# Reading a minibinder interface on flagellar FliJ

The surface this binder covers on the flagellar FliJ protein from Tatumella is made of two helices and the stretch that connects them. Aromatic and leucine side chains run along it, with charged residues and glutamines around them. The binder is a 72-residue minibinder that lays two helices of its own against this patch.

Target sequence: MSQTDPLKTLERLRRQQLQQCQQRVNEQQKVIRGMQSRIHTLQEFLHAPVSPLTHGLALHNQENYARELRQLLRWQQQQQLTAEQELVRRQSALLESHLQYKRLESYGHEVARTGLQQQHRQEQKSTDALAALRFARKS

Starting binder: MTELEEVEARQKKPDRFFKRRIKILKEEVEETGSEKLKKYLEKFEKLYSEFKEENKEEKKEAKRKEREEEER

A model of the two together, with the target as the first chain:
């Protein structure tokens, strides 16, 4: 069994974990942008005239409408705060996954470098032995 | 279990609000023929559509969390 085969498998798994953590962050950012867009739209409805053509009977309904829009706006803002807390959690998980991957990558490079150095030393010993044999025969 | 029930309860009031106001707006558009009111209704319906999509995703997340809680 090669010294690097199990490390390559583990490295691939950790990279997949890192990609999943990044995807979860991206998804949460998209959720938050949607909430911000809806907050903006709700604010537009609150500040725009409902209709200058609406009959005076609708005036009572306009006060209730504005009250209900403000309530919905507050609810969406609370959801955004909760979503931002989840984003912080996902960003922390992403950072930890990134560090785990980097530690494994560094260890894998060290294992590969040490293996190449050992192979080079072995090849140098074989070359030196051949040169010593050739020198002894001439003598 | 209580997380999905909380989500569904939180979604009921806003959903009823949108349905009620869209019905009223549609009746006013029919009575007046106002293009300004018609454009207002279109924007309001788009907002409701976006709200419904968020609600769908929120329910999916709540169901996933309940399954995870049951597996403990």
């Amino acid at each position: 069994m090669s010294q690097t085969d199990p490390l390559k498998t583990l490295e691939r798994l950790r990279r997949q974990q890192l990609q999943q953590c990044q995807q979860r962050v991206n998804e949460q950012q998209k959720v938050i942008r949607g909430m911000q867009s809806r907050i903006h739209t709700l604010q537009e409805f609150l500040h725009a005239p409902v209709s200058p053509l609406t009959h005076g009977l609708a005036l009572h309904n306009q006060e209730n409408y504005a009250r209900e829009l403000r309530q919905l706006l507050r609810w969406q803002q609370q959801q955004q705060l909760t979503a931002e807390q989840e984003l912080v959690r996902r960003q922390s998980a992403l950072l930890e996954s990134h560090l785990q991957y980097k530690r494994l990558e560094s260890y894998g490079h060290e294992v590969a470098r040490t293996g190449l150095q050992q192979q080079h030393r072995q090849e140098q010993k074989s070359t030196d032995a051949l040169a010593a044999l050739r020198f002894a025969r001439k003598s | 279990m209580t997380e999905l029930e909380e989500v569904e309860a939180r979604q009921k009031k806003p959903d009823r609000f949108f349905k009620r106001r869209i019905k009223i707006l549609k009746e006013e558009v029919e009575e007046t023929g106002s293009e300004k009111l018609k454009k207002y209704l279109e924007k309001f319906e788009k907002l409701y559509s976006e709200f419904k999509e968020e609600n769908k995703e929120e329910k999916k997340e709540a169901k996933r969390k309940e399954r995870e809680e049951e597996e403990r």

Nothing here is measured: the structures and the effects on binding are all computational predictions. Each variant carries a script-chosen change to the binder and is compared with the working design, meaning the best design so far.

## The second helix, from target F45 to R38

Against the starting design, Y40S is predicted to make a far poorer binder. Binder Y40, on the second helix, rests against target F45, V50 and Y65 and hydrogen bonds to that last residue. Serine keeps a hydroxyl but makes no lasting contact, probably because it is too short to reach. Tyrosine stays.

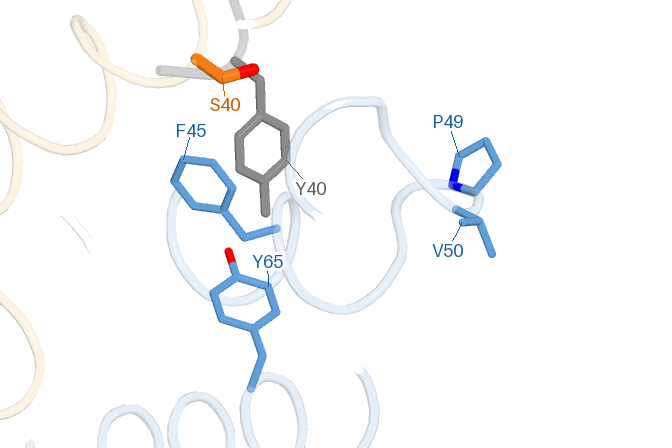
Y40S beside target F45, V50 and Y65, with the old side chain in gray, the new one in orange and target residues in blue. These views use one predicted model apiece and draw its polar contacts as dashes; some don't hold up in repeat predictions, and the text doesn't count them.

Checked in silico, L47N looks like a large downgrade. Binder L47, two turns further along, nestles among target R38, T41, L42 and F45. With asparagine there is no reliable placement of the binder, so new contacts cannot be read. A small polar amide plausibly pays a price for shedding water in this greasy spot.

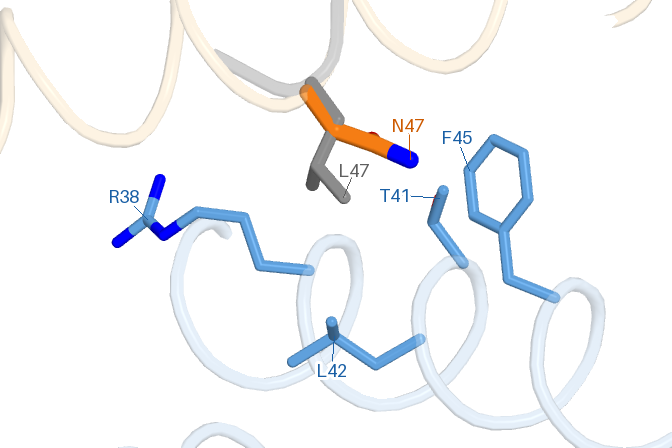
L47N laid onto the earlier design's pose, with target R38, T41, L42 and F45.

With E54Q, predicted binding comes out stronger than for the working design. Binder E54 lies against target M35 and R38, forming a salt bridge with the arginine. Glutamine gives up the charge but hydrogen bonds to target R38 and Q76 and leans on target W75, linking both target helices. An amide can donate as well as accept hydrogen bonds, which may suit it to this junction. Binder F51 also gains contact with target L42 and Q76, while binder Y40 loses its packing against target Y65 but keeps the hydrogen bond. E54Q is carried forward.

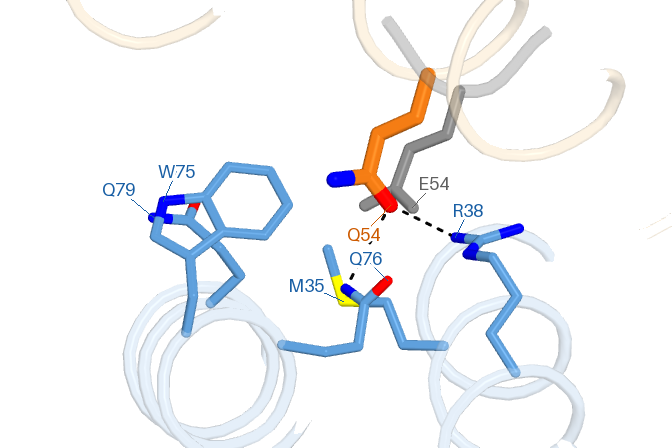
E54Q among target M35, R38, W75 and Q76.

## Around target F45, Y65 and L42

Y40L is predicted to leave a poorer binder than the working design. Binder Y40 now touches target F45 and L53 alongside its hydrogen bond to target Y65, and leucine keeps only the F45 contact. The salt bridge from binder K43 to target E44 also goes, as does the contact of binder F51 with target L42. Hydrophobicity alone seems insufficient here.

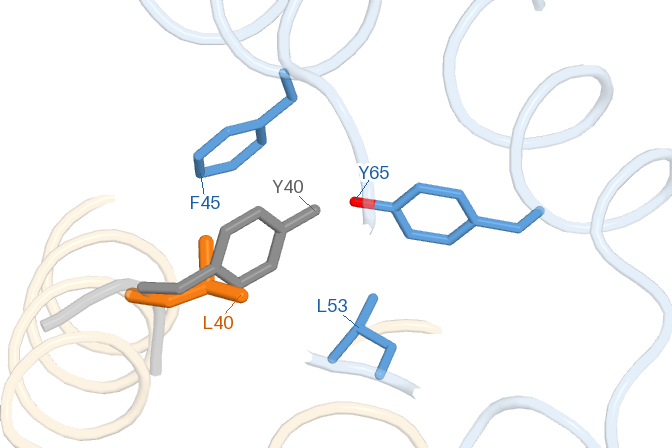
Y40L with target F45, L53 and Y65.

In silico, F51H looks like a downgrade. Binder F51, on the second helix, spans target R38, L42, W75 and Q76, whereas histidine reaches only the tryptophan. Some contacts appear elsewhere and binder F17 loses target Y65, but the simplest inference is that a smaller, more polar ring fills the space between the target helices less well.

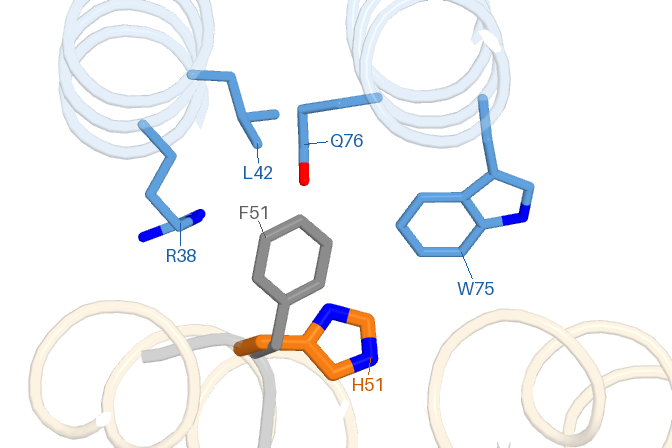
F51H with target R38, L42, W75 and Q76.

With K43Y, modelled binding comes out far weaker. Binder K43 uses both parts of a lysine: the hydrocarbon stem lies along target T41 and F45, and the charged tip pairs with target E44. The variant yields no trustworthy pose, so lost charge and added bulk are only candidate explanations.

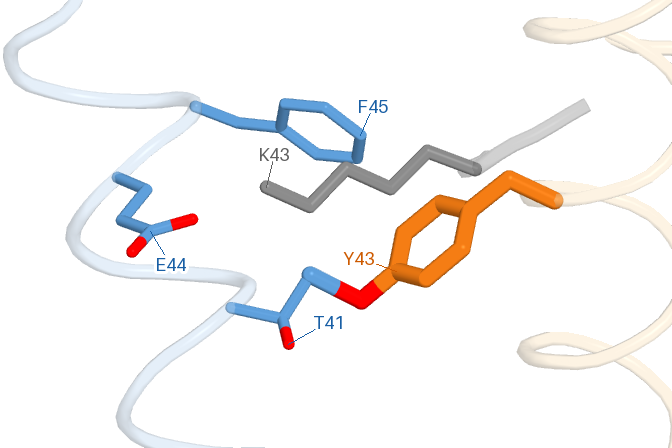
K43Y with target T41, E44 and F45.

Against the working design, L47R is predicted to leave binding about unchanged. Where leucine meets target R38, T41, L42 and F45, arginine meets only the phenylalanine, and the binder sits in a different pose. The tie therefore says little about whether arginine fits the original site. The working design keeps leucine.

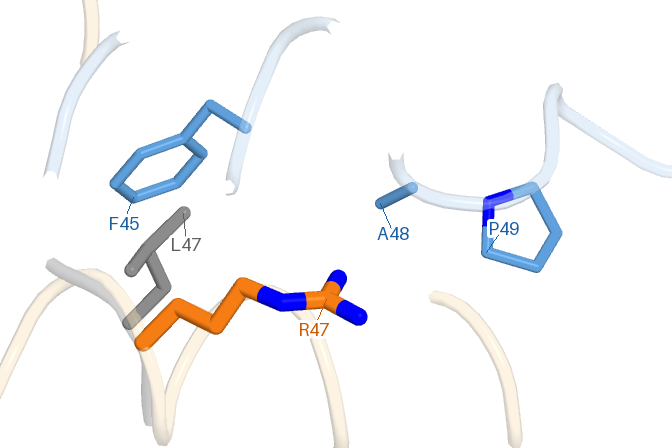
L47R with the old binder laid onto the new pose, beside target F45, A48 and P49.

Checked computationally, Y40D looks like a step down. Aspartate still touches target F45, but loses target L53 and the hydrogen bond to target Y65. A short, charged side chain is presumably a poor substitute for a long aromatic one on this mostly nonpolar surface.

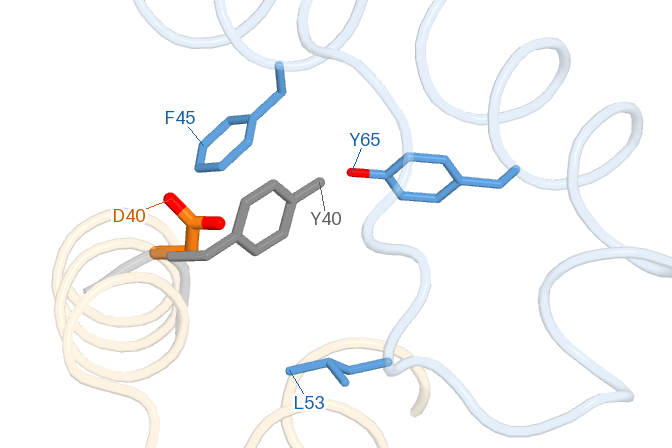
Y40D with target F45, L53 and Y65.

With Y40F, computed binding comes out weaker. The change removes only the hydroxyl: the ring still meets target F45 and L53, but the hydrogen bond to target Y65 is gone, and binder F44 also loses that tyrosine. New links from binder R21 to target E68 and from binder E28 to the backbone of target G56 do not make up the difference. This suggests that the hydroxyl itself contributes.

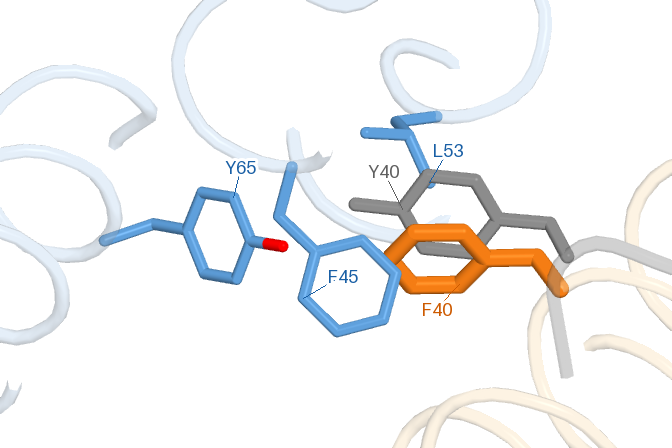
Y40F with target F45, L53 and Y65.

## Target E68, E44 and their neighbours

F17D is predicted to leave a much poorer binder. Binder F17, on the first helix, covers target Y65, E68, L69 and L72. Aspartate gives up that coverage and puts a negative charge near target E68. Repulsion is a likely contributor, even though binder R21 gains a salt bridge to the same glutamate.

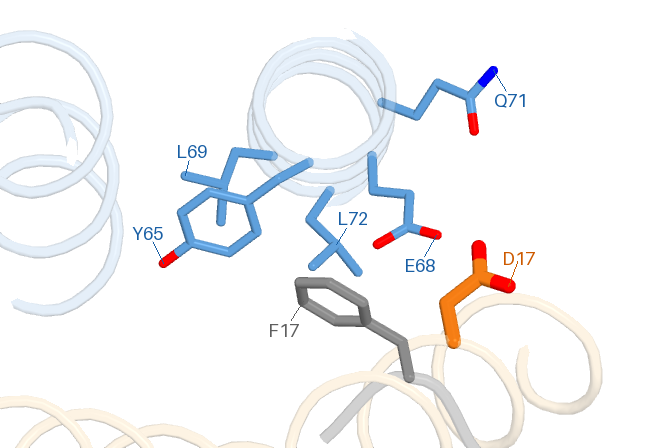
F17D with target Y65, E68, L69 and L72.

In silico, K43L looks like a major downgrade. Leucine preserves the contact with target F45, but loses target T41 and the salt bridge to target E44, and binder F51 comes away from target L42. Both uncharged replacements for this lysine fare badly, which points to the charge pair as an important part of its job.

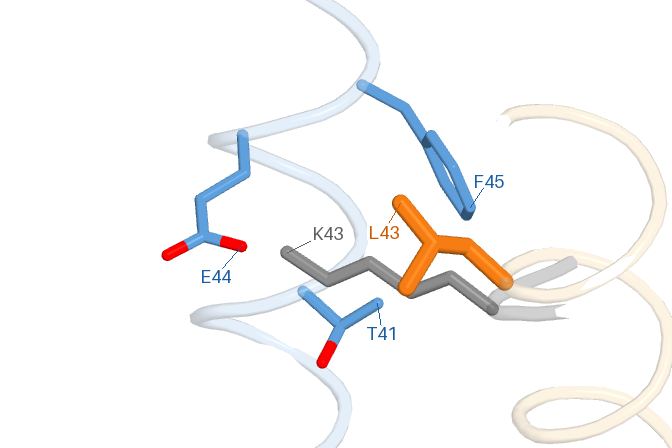
K43L with target T41, E44 and F45.

With L47H, predicted binding comes out far weaker than for the working design. Leucine's seat among target R38, T41, L42 and F45 gives way to a complex too uncertain to interpret. A flat, polar ring may match this site in neither shape nor chemistry.

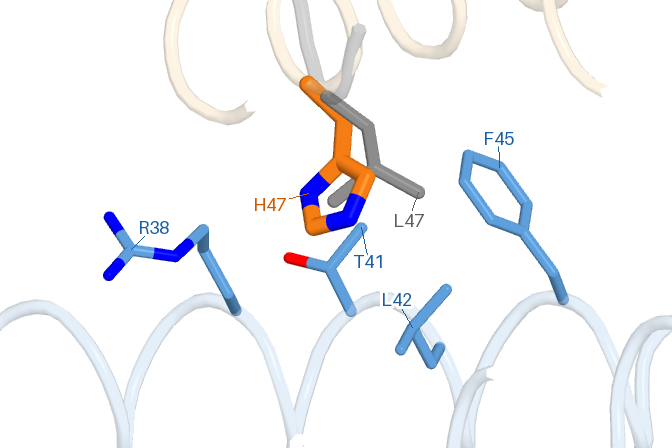
L47H with target R38, T41, L42 and F45.

L47F is predicted to make a far poorer binder. Again no dependable pose emerges to compare with leucine's contacts. Since phenylalanine is thoroughly hydrophobic, the likely lesson is that size and shape matter in the hollow beside target L42 and F45.

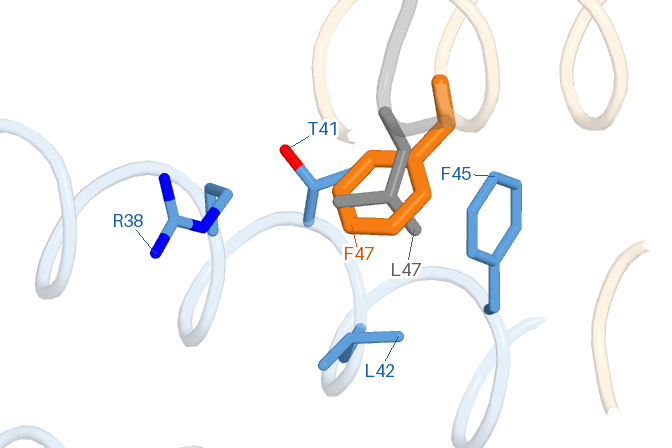
L47F with target R38, T41, L42 and F45.

## The target's connecting stretch

Checked in silico, L37K looks like a wash. Binder L37, on the second helix, only grazes target P52, and lysine just brushes target S51 and P52. So slight a contact probably leaves little to gain or lose, and the change is not kept.

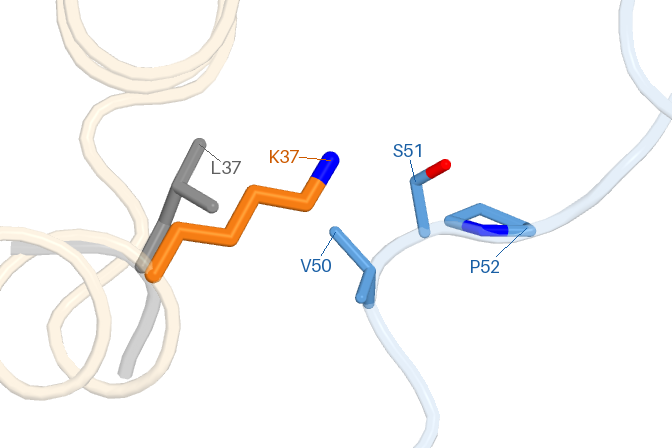
L37K with target V50, S51 and P52.

With Y40Q, modelled binding comes out weaker. Glutamine can form hydrogen bonds, but it does not reproduce tyrosine's bond to target Y65, loses target L53 and merely skims target F45 and A48. Binder L47 also loses target T41, and binder F51 loses target R38 and L42, so tyrosine may help seat the rest of the helix.

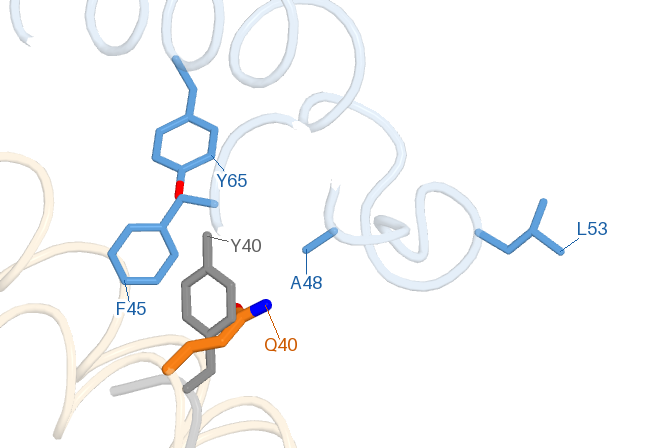
Y40Q with target F45, A48, L53 and Y65.

## Along target L72, W75 and Q76

Against the working design, Q54V is predicted to leave a much poorer binder. Valine touches target R38, but its side chain cannot make glutamine's hydrogen bonds to target R38 and Q76, and it misses target W75. Together with E54Q, this suggests that the position rewards a polar group that links both target helices.

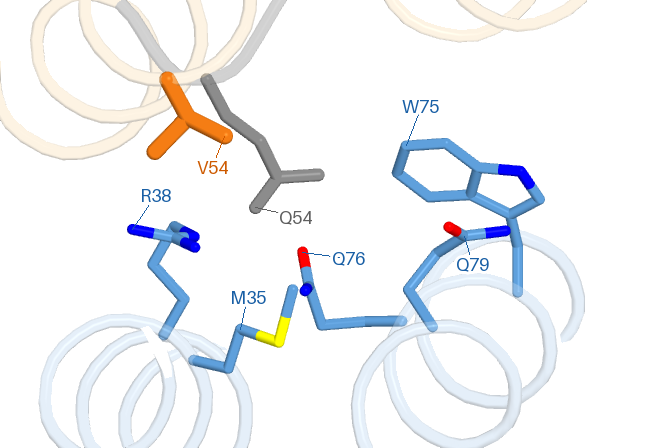
Q54V with target R38, W75 and Q76.

Computationally, F17N looks like a wash. Asparagine trades the ring's contacts with target Y65, E68, L69 and L72 for a hydrogen bond to target Q71. Other contacts shuffle: binder P14 moves from target L72 to W75, for example, and binder R21 pairs with target E68. The ring is apparently replaceable, so the trouble with the similarly sized aspartate is more likely its charge. Phenylalanine stays in the working design.

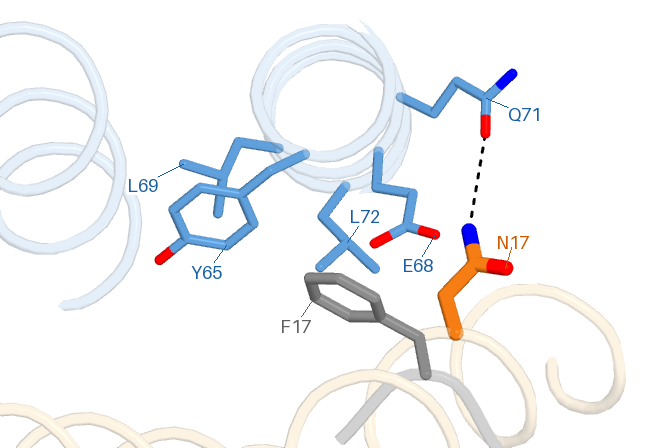
F17N with target Y65, E68, Q71 and L72.

With R10E, predicted binding comes out about equal to the working design. At this first-helix position, arginine and glutamate both make only glancing contact with target W75, though binder F51 picks up target L72 in the variant. Charge seems to matter little at this edge, and arginine is retained.

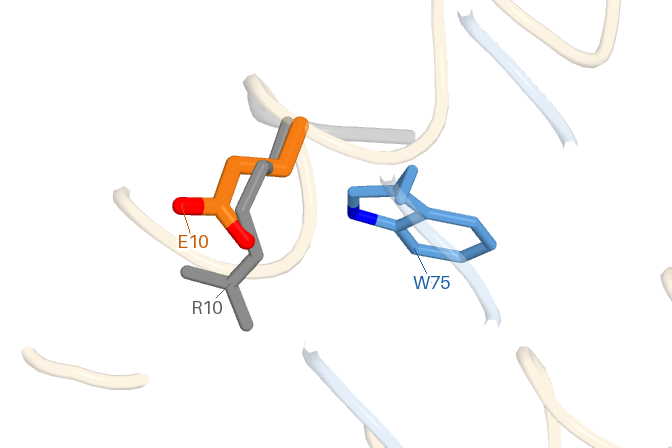
R10E beside target W75.

Against the working design, P14Q is predicted to make a better binder. Proline and glutamine both sit against target L72, which gains binder F51 as a partner and loses binder F17. These contacts do not clearly explain the result, especially as R10E brings the same F51 contact without benefit. Proline lacks a backbone amide hydrogen, so replacing it might let the binder's first helix form more regularly. P14Q is carried forward.

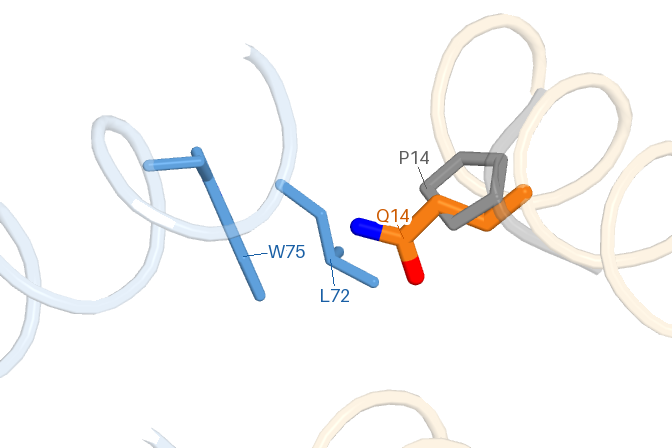
P14Q with target L72 and W75.

## The interface as a whole

The best design overall is E54Q+P14Q. It is predicted to bind far better than the starting design, and its interface is modelled with confidence.

Final binder: MTELEEVEARQKKQDRFFKRRIKILKEEVEETGSEKLKKYLEKFEKLYSEFKEQNKEEKKEAKRKEREEEER

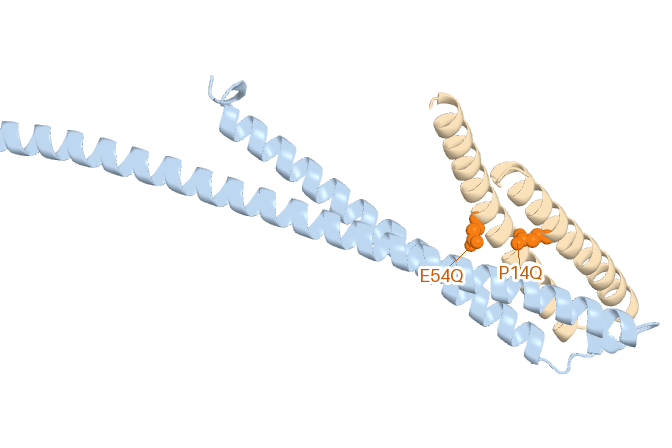
The whole final complex, with the target in pale blue, the binder in pale orange and the changed binder side chains, Q14 and Q54, as orange spheres.

The predictions favor an interface carried largely by one face of the binder's second helix. Position 40 does best with tyrosine, its ring against target F45 and its hydroxyl bonded to target Y65. Position 43 favors lysine facing target E44, and position 47 favors leucine beside target L42 and F45, matched only by arginine in a different pose. Phenylalanine at 51 and glutamine at 54 reach both target helices, one through nonpolar contact and the other through hydrogen bonds.

On the binder's first helix, the predictions prefer glutamine to proline at 14 and accept either phenylalanine or asparagine at 17. The peripheral binder positions 10 and 37 tolerate the changes tried. What the predictions disfavor is a negative charge at 17 next to target E68, loss of the ring or hydroxyl at 40, uncharged replacements at 43, rings or a small amide at 47, histidine at 51, and valine or a return to glutamate at 54.